A phenylalanine ringed by tryptophans and aliphatic side chains marks this site on the ribonuclease VapC from Verrucomicrobiota. A loop bearing an arginine and a helix rich in acidic residues complete the surface.

Target sequence: MVIDTHVLYWWLDGIPQLSKTARDSIEQASEQGVCLIISAVSLWELAHKEKNGKFSSRQPVADWPKFLRDIPWIKIIDTDADLWLAAAALDWPHRDPADRIIAATALRHGVPVLTKDRVFHESGCPVRAVW

Starting design, a 78-residue minibinder: SEELRERYLRGLDAFAEDFLARKRERAKREAQFRRAERAARRLLRLYRRRLRAIPDKSLEKAAFEFEQQMKAIPLKNV

Here is the predicted structure of the unmutated complex.
């Protein structure tokens, strides 16, 4: 599954907002050898918010990739030109570029998005969402 | 300070306890749980020793590293 930016933050920083179901889904992915996919755009979102003082974390976001790469069932997906174009082409009224990249990433890999965000759960979203 | 260091040490213990409780809940076999437990306890010992010896400014980074390494322990591997 692909996790969205909030789930990534909640999971790494141990924030209580992460539901039991979301924690169980992440843990189950580890146990079953199913990759947990993180878009590089989520790292960019958090780093941008951190720089602007709108987000704080226990460790600088710049340090997160080295910890994530040590977890064998985690995959960080870079955003190439094809993925940007796929995100732009989504038949989805939601305009947030990061959310569109996350949705396009999930579609490319044939997996759902783990997210609490209502916009992913509404009928106009082209990708399956779980929470 | 010694008070701050003790708070981080308690934090490591609490994290390990939660990790093991969740691993036990999801383990299908006792052997799977025991492998994860041994790996977790090894990490806990290493990081407790490390936290006693490092500067106060490094405590948070080391605790975060511990948590990430704990999360990397698989239930089914080997």
């Amino acid at each position: 599954m692909v996790i969205d930016t909030h789930v990534l933050y909640w999971w790494l920083d141990g924030i209580p907002q992460l539901s039991k179901t979301a924690r169980d889904s992440i843990e189950q992915a580890s146990e079953q050898g199913v990759c947990l996919i993180i878009s590089a755009v989520s790292l960019w979102e958090l780093a941008h918010k951190e720089k602007n003082g709108k987000f704080s974390s226990r460790q600088p976001v710049a340090d997160w990739p080295k910890f994530l790469r040590d977890i064998p069932w985690i995959k960080i997906i870079d955003t190439d030109a094809d993925l940007w174009l796929a995100a732009a082409a989504l038949d989805w009224p939601h305009r947030d570029p990061a959310d569109r990249i996350i949705a396009a990433t999930a579609l490319r890999h044939g997996v759902p998005v783990l997210t609490k965000d209502r916009v992913f759960h509404e009928s106009g979203c082209p990708v399956r969402a779980v929470w | 300070s010694e008070e701050l260091r003790e708070r981080y040490l308690r934090g490591l213990d609490a994290f390990a306890e939660d990790f093991l409780a969740r691993k036990r809940e999801r383990a299908k076999r006792e052997a799977q749980f025991r492998r994860a437990e041994r790996a977790a306890r090894r990490l806990l010992r290493l990081y407790r020793r490390r936290l006693r010896a490092i500067p106060d400014k490094s405590l948070e980074k080391a605790a975060f590293e511990f948590e990430q390494q704990m999360k990397a322990i698989p239930l089914k591997n080997v």

The binder began with helix 3 against the target's W11, R58 and F67, and with helix 1 and the C-terminal loop against the acidic helix. All structures and binding outcomes described here were computed by a model, not measured. Each variant introduced substitutions into the working design, the best binder up to that point, and was compared with it.

## Variant 1: E25Q/R26K

In binder helix 1, E25 only grazed target K20, while R26 lay against target E27 and E31 and formed salt bridges with them. Once E25Q/R26K was introduced, the binder was predicted to bind far more loosely. No reliable pose emerged. Lysine keeps arginine's charge but may lack the necessary reach, although its effect could not be separated from that of E25Q.

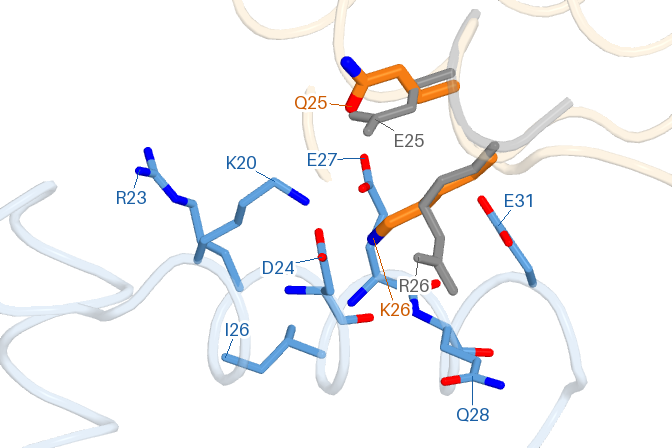
E25Q/R26K overlaid on the earlier pose, with old side chains gray, new ones orange and target residues, including K20, E27 and E31, blue. Dashes in these pictures mark polar contacts in a single prediction; some don't hold up in repeat predictions, and the text doesn't count them.

## Variant 2: P74T

P74, in the binder's C-terminal loop, made marginal contact with target S30. After P74T, the binder showed a large loss in predicted affinity and could not be placed with confidence. So slight a contact explained little; proline's rigidity may have mattered in this sequence.

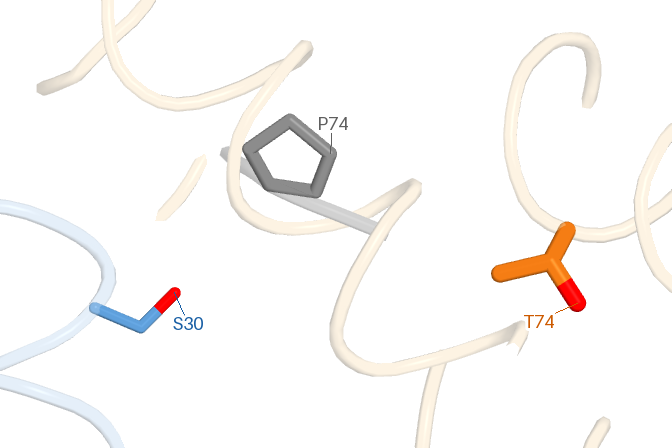
P74T superimposed on the earlier pose, beside target S30.

## Variant 3: L75A

The next loop residue, L75, rested against target E31. Variant L75A was modelled as strongly affinity-lowering, with no dependable pose. Trimming leucine to alanine probably removed packing surface that helped seat the loop.

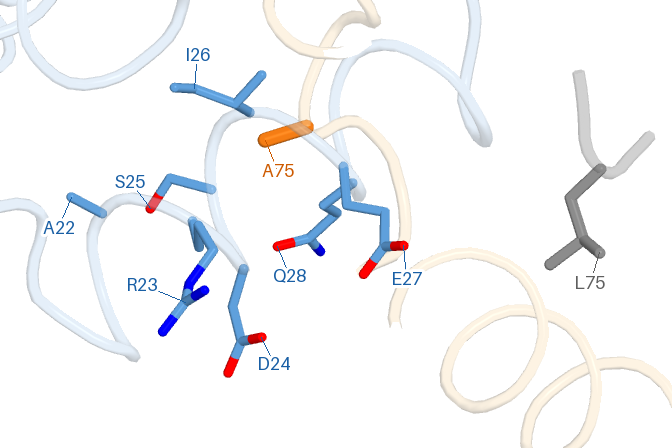
L75A overlaid on the earlier pose, with target residues A22 through Q28.

## Variant 4: R26V

Valine replaced the binder arginine that paired with target E27 and E31. R26V was predicted to strongly disfavor complex formation, and the binder's placement became uncertain. A short, uncharged side chain cannot form those salt bridges, which likely accounted for the loss.

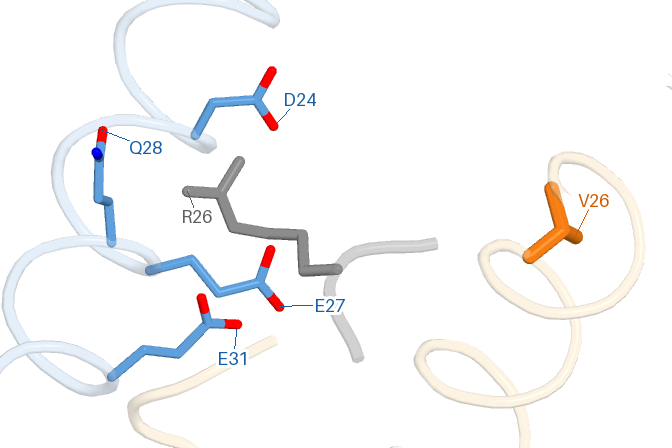
R26V set on the earlier pose, near target D24, E27, Q28 and E31.

## Variant 5: R26I

Isoleucine put a somewhat larger hydrophobic group at the same position, opposite target E27 and E31. R26I was expected to weaken the complex greatly, and it gave no trustworthy pose. Extra nonpolar bulk apparently could not stand in for charge against this acidic surface.

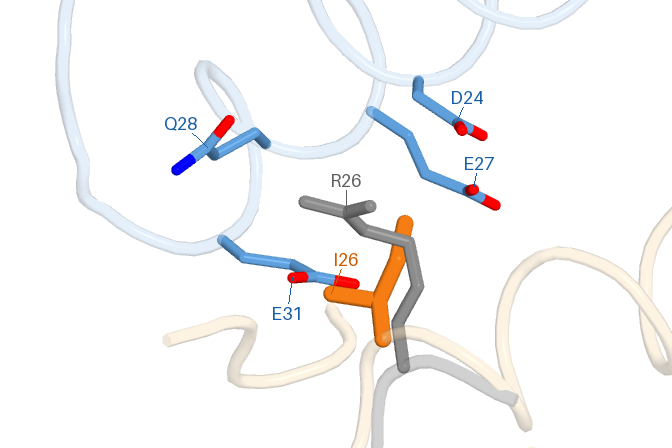
R26I overlaid on the earlier pose, near target D24, E27, Q28 and E31.

## Variant 6: E67S

E67, in binder helix 3, formed a salt bridge with target R58. Following E67S, the modelled complex was less stable, and its geometry was unresolved. Serine is short and neutral, so loss of the charge pair was the likely cause.

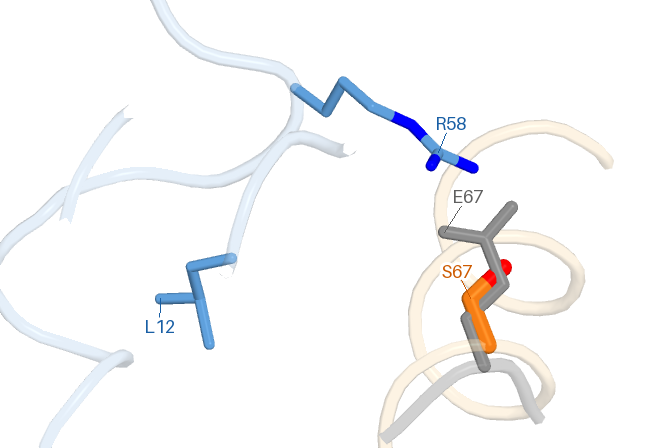
E67S with target L12 and R58.

## Variant 7: K71E

K71, also in binder helix 3, lay against target W11 and hydrogen-bonded to its backbone. With K71E in place, predicted binding was far looser, and no credible pose remained. Glutamate cannot donate a hydrogen bond to a backbone carbonyl as lysine does, which plausibly cost the helix an anchor. The starting sequence was still the working design.

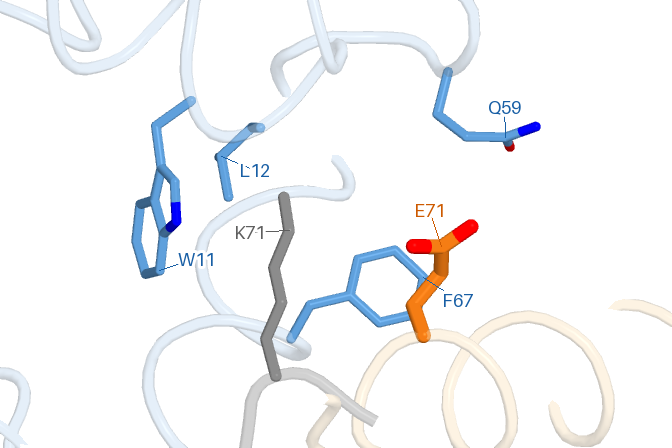
K71E superimposed on the earlier pose, with target W11, L12, Q59 and F67.

## Variant 8: R29S

R29, in the loop after binder helix 1, had no persistent contact with the target. After R29S, the binder showed a gain in computed affinity. Serine made no lasting contact either, but binder E60 gained a salt bridge with target R58. The benefit was presumably indirect, perhaps through a shift in how the helices sat. R29S was carried forward.

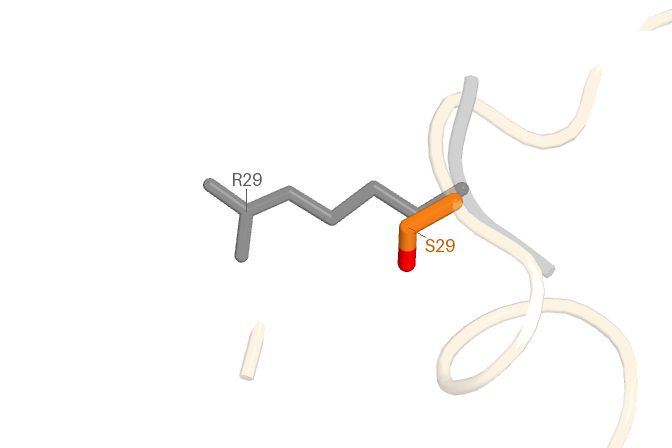
R29S, with no target residue near enough to be drawn.

## Variant 9: R26H/L75A

Binder R26 now touched target Q28 and formed a salt bridge with E31, against which binder L75 also rested. Variant R26H/L75A was predicted to be affinity-lowering and was set aside.

H26 hydrogen-bonded to target D24 and contacted E27 and E31, while A75 still reached target E31. Binder K23 and E25 gained salt bridges with target E27 and K20, respectively, but binder R22 lost its bridge to E27. The new contacts seemingly did not make up for the arginine and leucine, though the cost could not be divided between them.

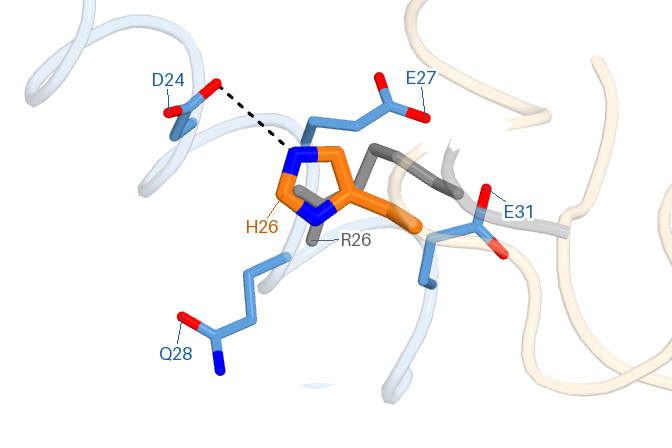
R26H with target D24, E27, Q28 and E31.

## Variant 10: E65K/P74T

E65, in binder helix 3, leaned on target F67, whereas P74 had no consistent partner. By prediction, E65K/P74T favored complex formation, and both substitutions joined the working design.

K65 kept the F67 contact, and T74 met target W73. Backbone hydrogen bonds appeared between binder K71 and target W73 and between binder L75 and target E31, while binder R26 let go of E31. A better-seated loop may have helped, as may added positive charge near an acidic site. Because P74T alone had fared badly in variant 2, its effect apparently depended on E65K, R29S or both.

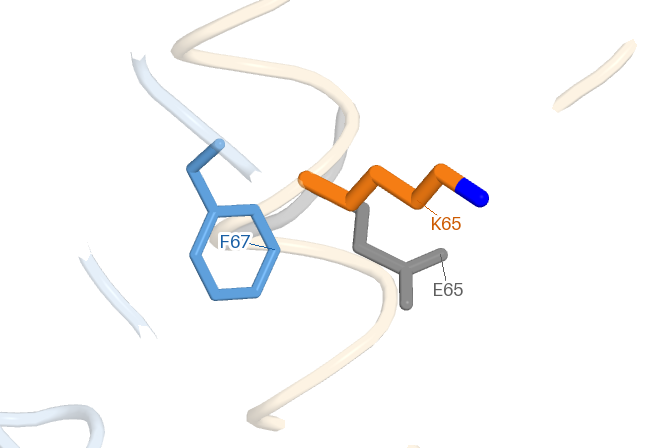
E65K beside target F67.

## Variant 11: F64L

F64, in binder helix 3, nestled among target L12, R58, Q59 and F67. F64L was expected to weaken the complex severely, and no reliable pose was found. Hydrophobicity alone seemed insufficient here: leucine probably could not span the surface covered by the broad, flat ring.

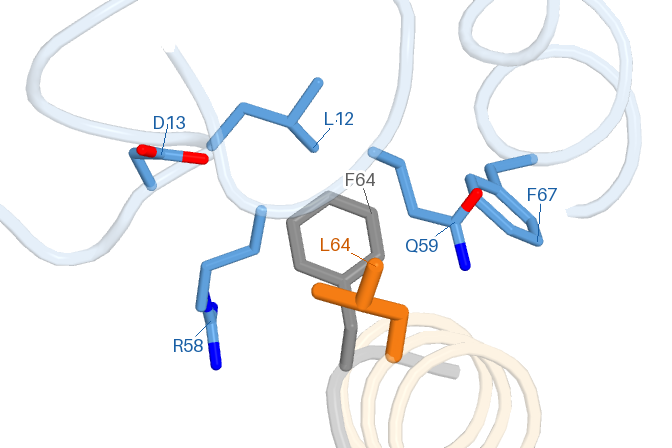
F64L among target L12, D13, R58, Q59 and F67.

## Variant 12: E60F/L75I

Binder E60 paired with target R58, and binder L75 held target E31 through packing and a backbone hydrogen bond. Following E60F/L75I, the computed complex was far less stable, with no well-defined arrangement. Phenylalanine removed a complementary charge, and isoleucine, which branches close to the backbone, may have distorted the loop. Either could have been responsible.

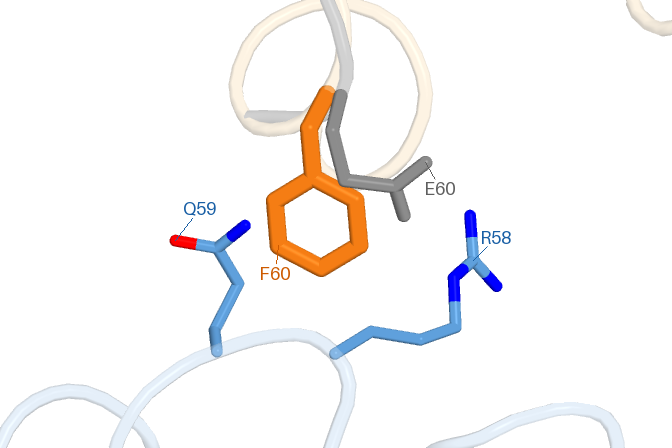
E60F overlaid on the earlier pose, near target R58 and Q59.

## Variant 13: R22E

R22, in binder helix 1, formed a salt bridge with target E27 while lying against the like-charged target R23. Once R22E was made, the binder was predicted to bind much more loosely. E22 sat close to target E27, which gained a salt bridge with binder K23. Turning attraction to E27 into repulsion probably outweighed any relief near target R23.

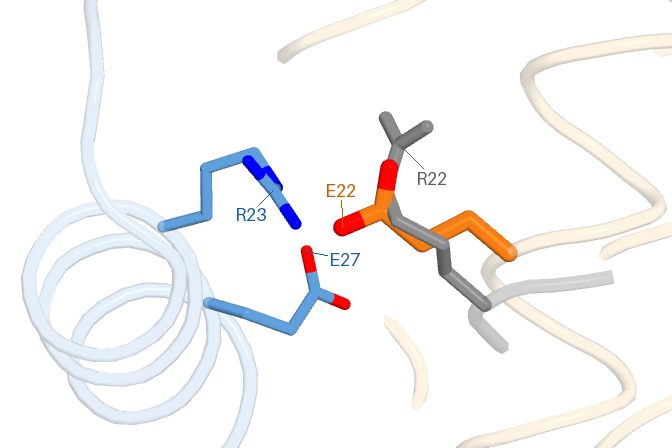
R22E with target R23 and E27.

## Variant 14: R26E/Q68L

Binder R26 by now bridged target D24 and E27. Q68, in binder helix 3, hydrogen-bonded to the backbone of target L12 and touched L12 and F67. After R26E/Q68L, the binder showed a large loss in modelled affinity.

E26 faced the negative charges of its former partners, and L68 contacted target W11, F67 and I71 without the hydrogen bond. Binder K23 switched from target E31 to E27, binder R22 lost its packing against E27, and binder K71 lost its backbone bond to target W73. Both repulsion and lost hydrogen bonding may have contributed.

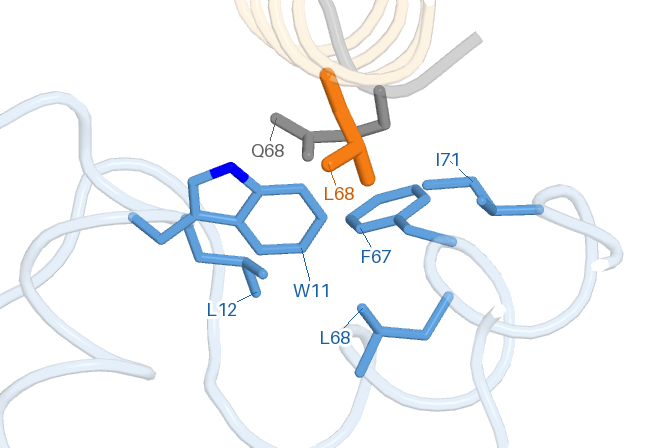
Q68L with target W11, L12, F67 and I71.

## Variant 15: R22P/R26Q

Both binder arginines formed salt bridges with target E27, and R26 also paired with target D24. Variant R22P/R26Q was computed to be sharply affinity-lowering, leaving the pose uncertain. Both positive charges were gone, and proline may also have disrupted helix 1, but these effects were not isolated.

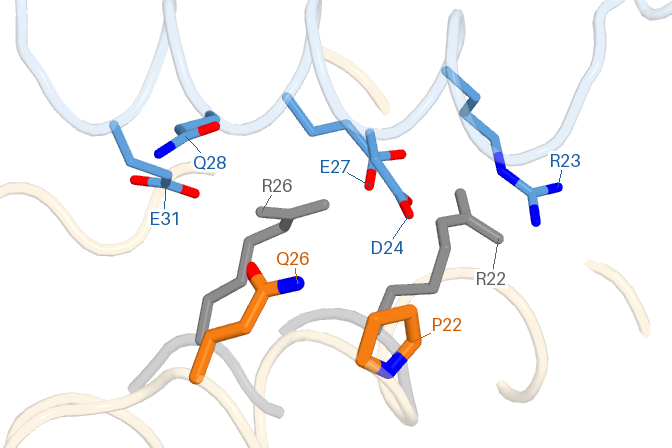
R22P/R26Q set on the earlier pose, near target R23, D24, E27 and E31.

## Variant 16: R49E/K76R

R49, in binder helix 2, had no sustained target contact, while K76, in the C-terminal loop, touched target E31. R49E/K76R was predicted to favor complex formation, and both substitutions were kept.

E49 likewise found no steady partner, but R76 extended across target E31, Q32 and G33. Contact with target I71 passed from binder A72 to K71. Arginine's wider footprint was a plausible explanation, though R49E could have helped through the binder's fold or overall charge.

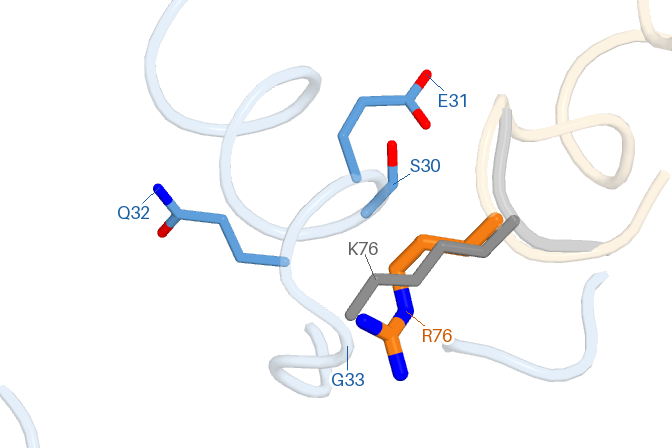
K76R alongside target S30, E31, Q32 and G33.

## Variant 17: K61W

K61, in binder helix 3, lay against target Q59 and F67, near the like charge of target K66. K61W was expected to weaken the complex greatly and was not kept. The binder could not be positioned reliably. The rigid indole may have been too bulky for a space that accommodated flexible lysine.

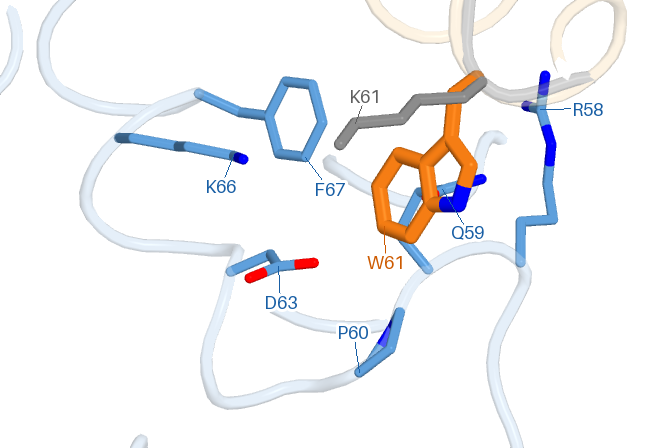
K61W overlaid on the earlier pose, near target Q59, D63, K66 and F67.

## The final design

The best design was variant 16, which carried R29S/R49E/E65K/P74T/K76R. It was predicted to bind far better than the starting design, with a confidently modelled interface.

Final sequence: SEELRERYLRGLDAFAEDFLARKRERAKSEAQFRRAERAARRLLRLYRERLRAIPDKSLEKAAFKFEQQMKAITLRNV

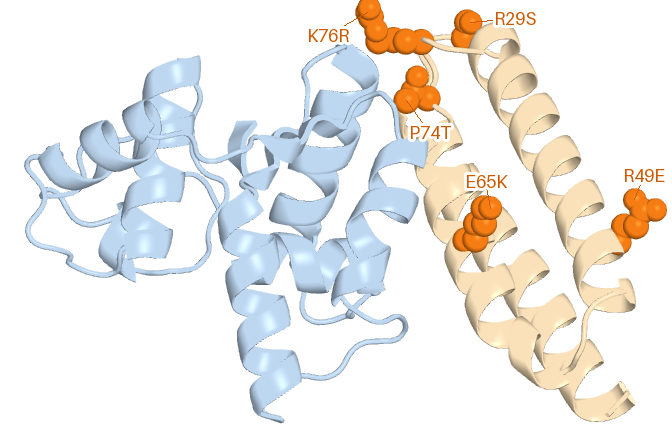
The final complex, with the target pale blue, the binder pale orange and side chains that differ from the start as orange spheres.

## What the predictions favored

Along binder helix 3, the predictions favored an aromatic ring at position 64 against target L12 and F67, with Q68 and K71 donating hydrogen bonds to the target backbone at W11 and L12. They also favored glutamates at binder positions 60 and 67, paired with target R58, and flexible lysines at 61 and 65. Evidence for positions 60, 65 and 68 came only from paired substitutions.

Against the target's acidic helix, the predictions favored arginines at binder positions 22 and 26. The preferred C-terminal loop had L75 on target E31 and R76 reaching toward target G33. T74 succeeded only alongside K65 and S29, and S29 helped without any steady contact of its own.

The substitutions to avoid, on these predictions, were acidic residues at binder positions 22, 26 or 71, hydrophobic replacements for R26, smaller side chains at 64, 67 or 75, and tryptophan at 61.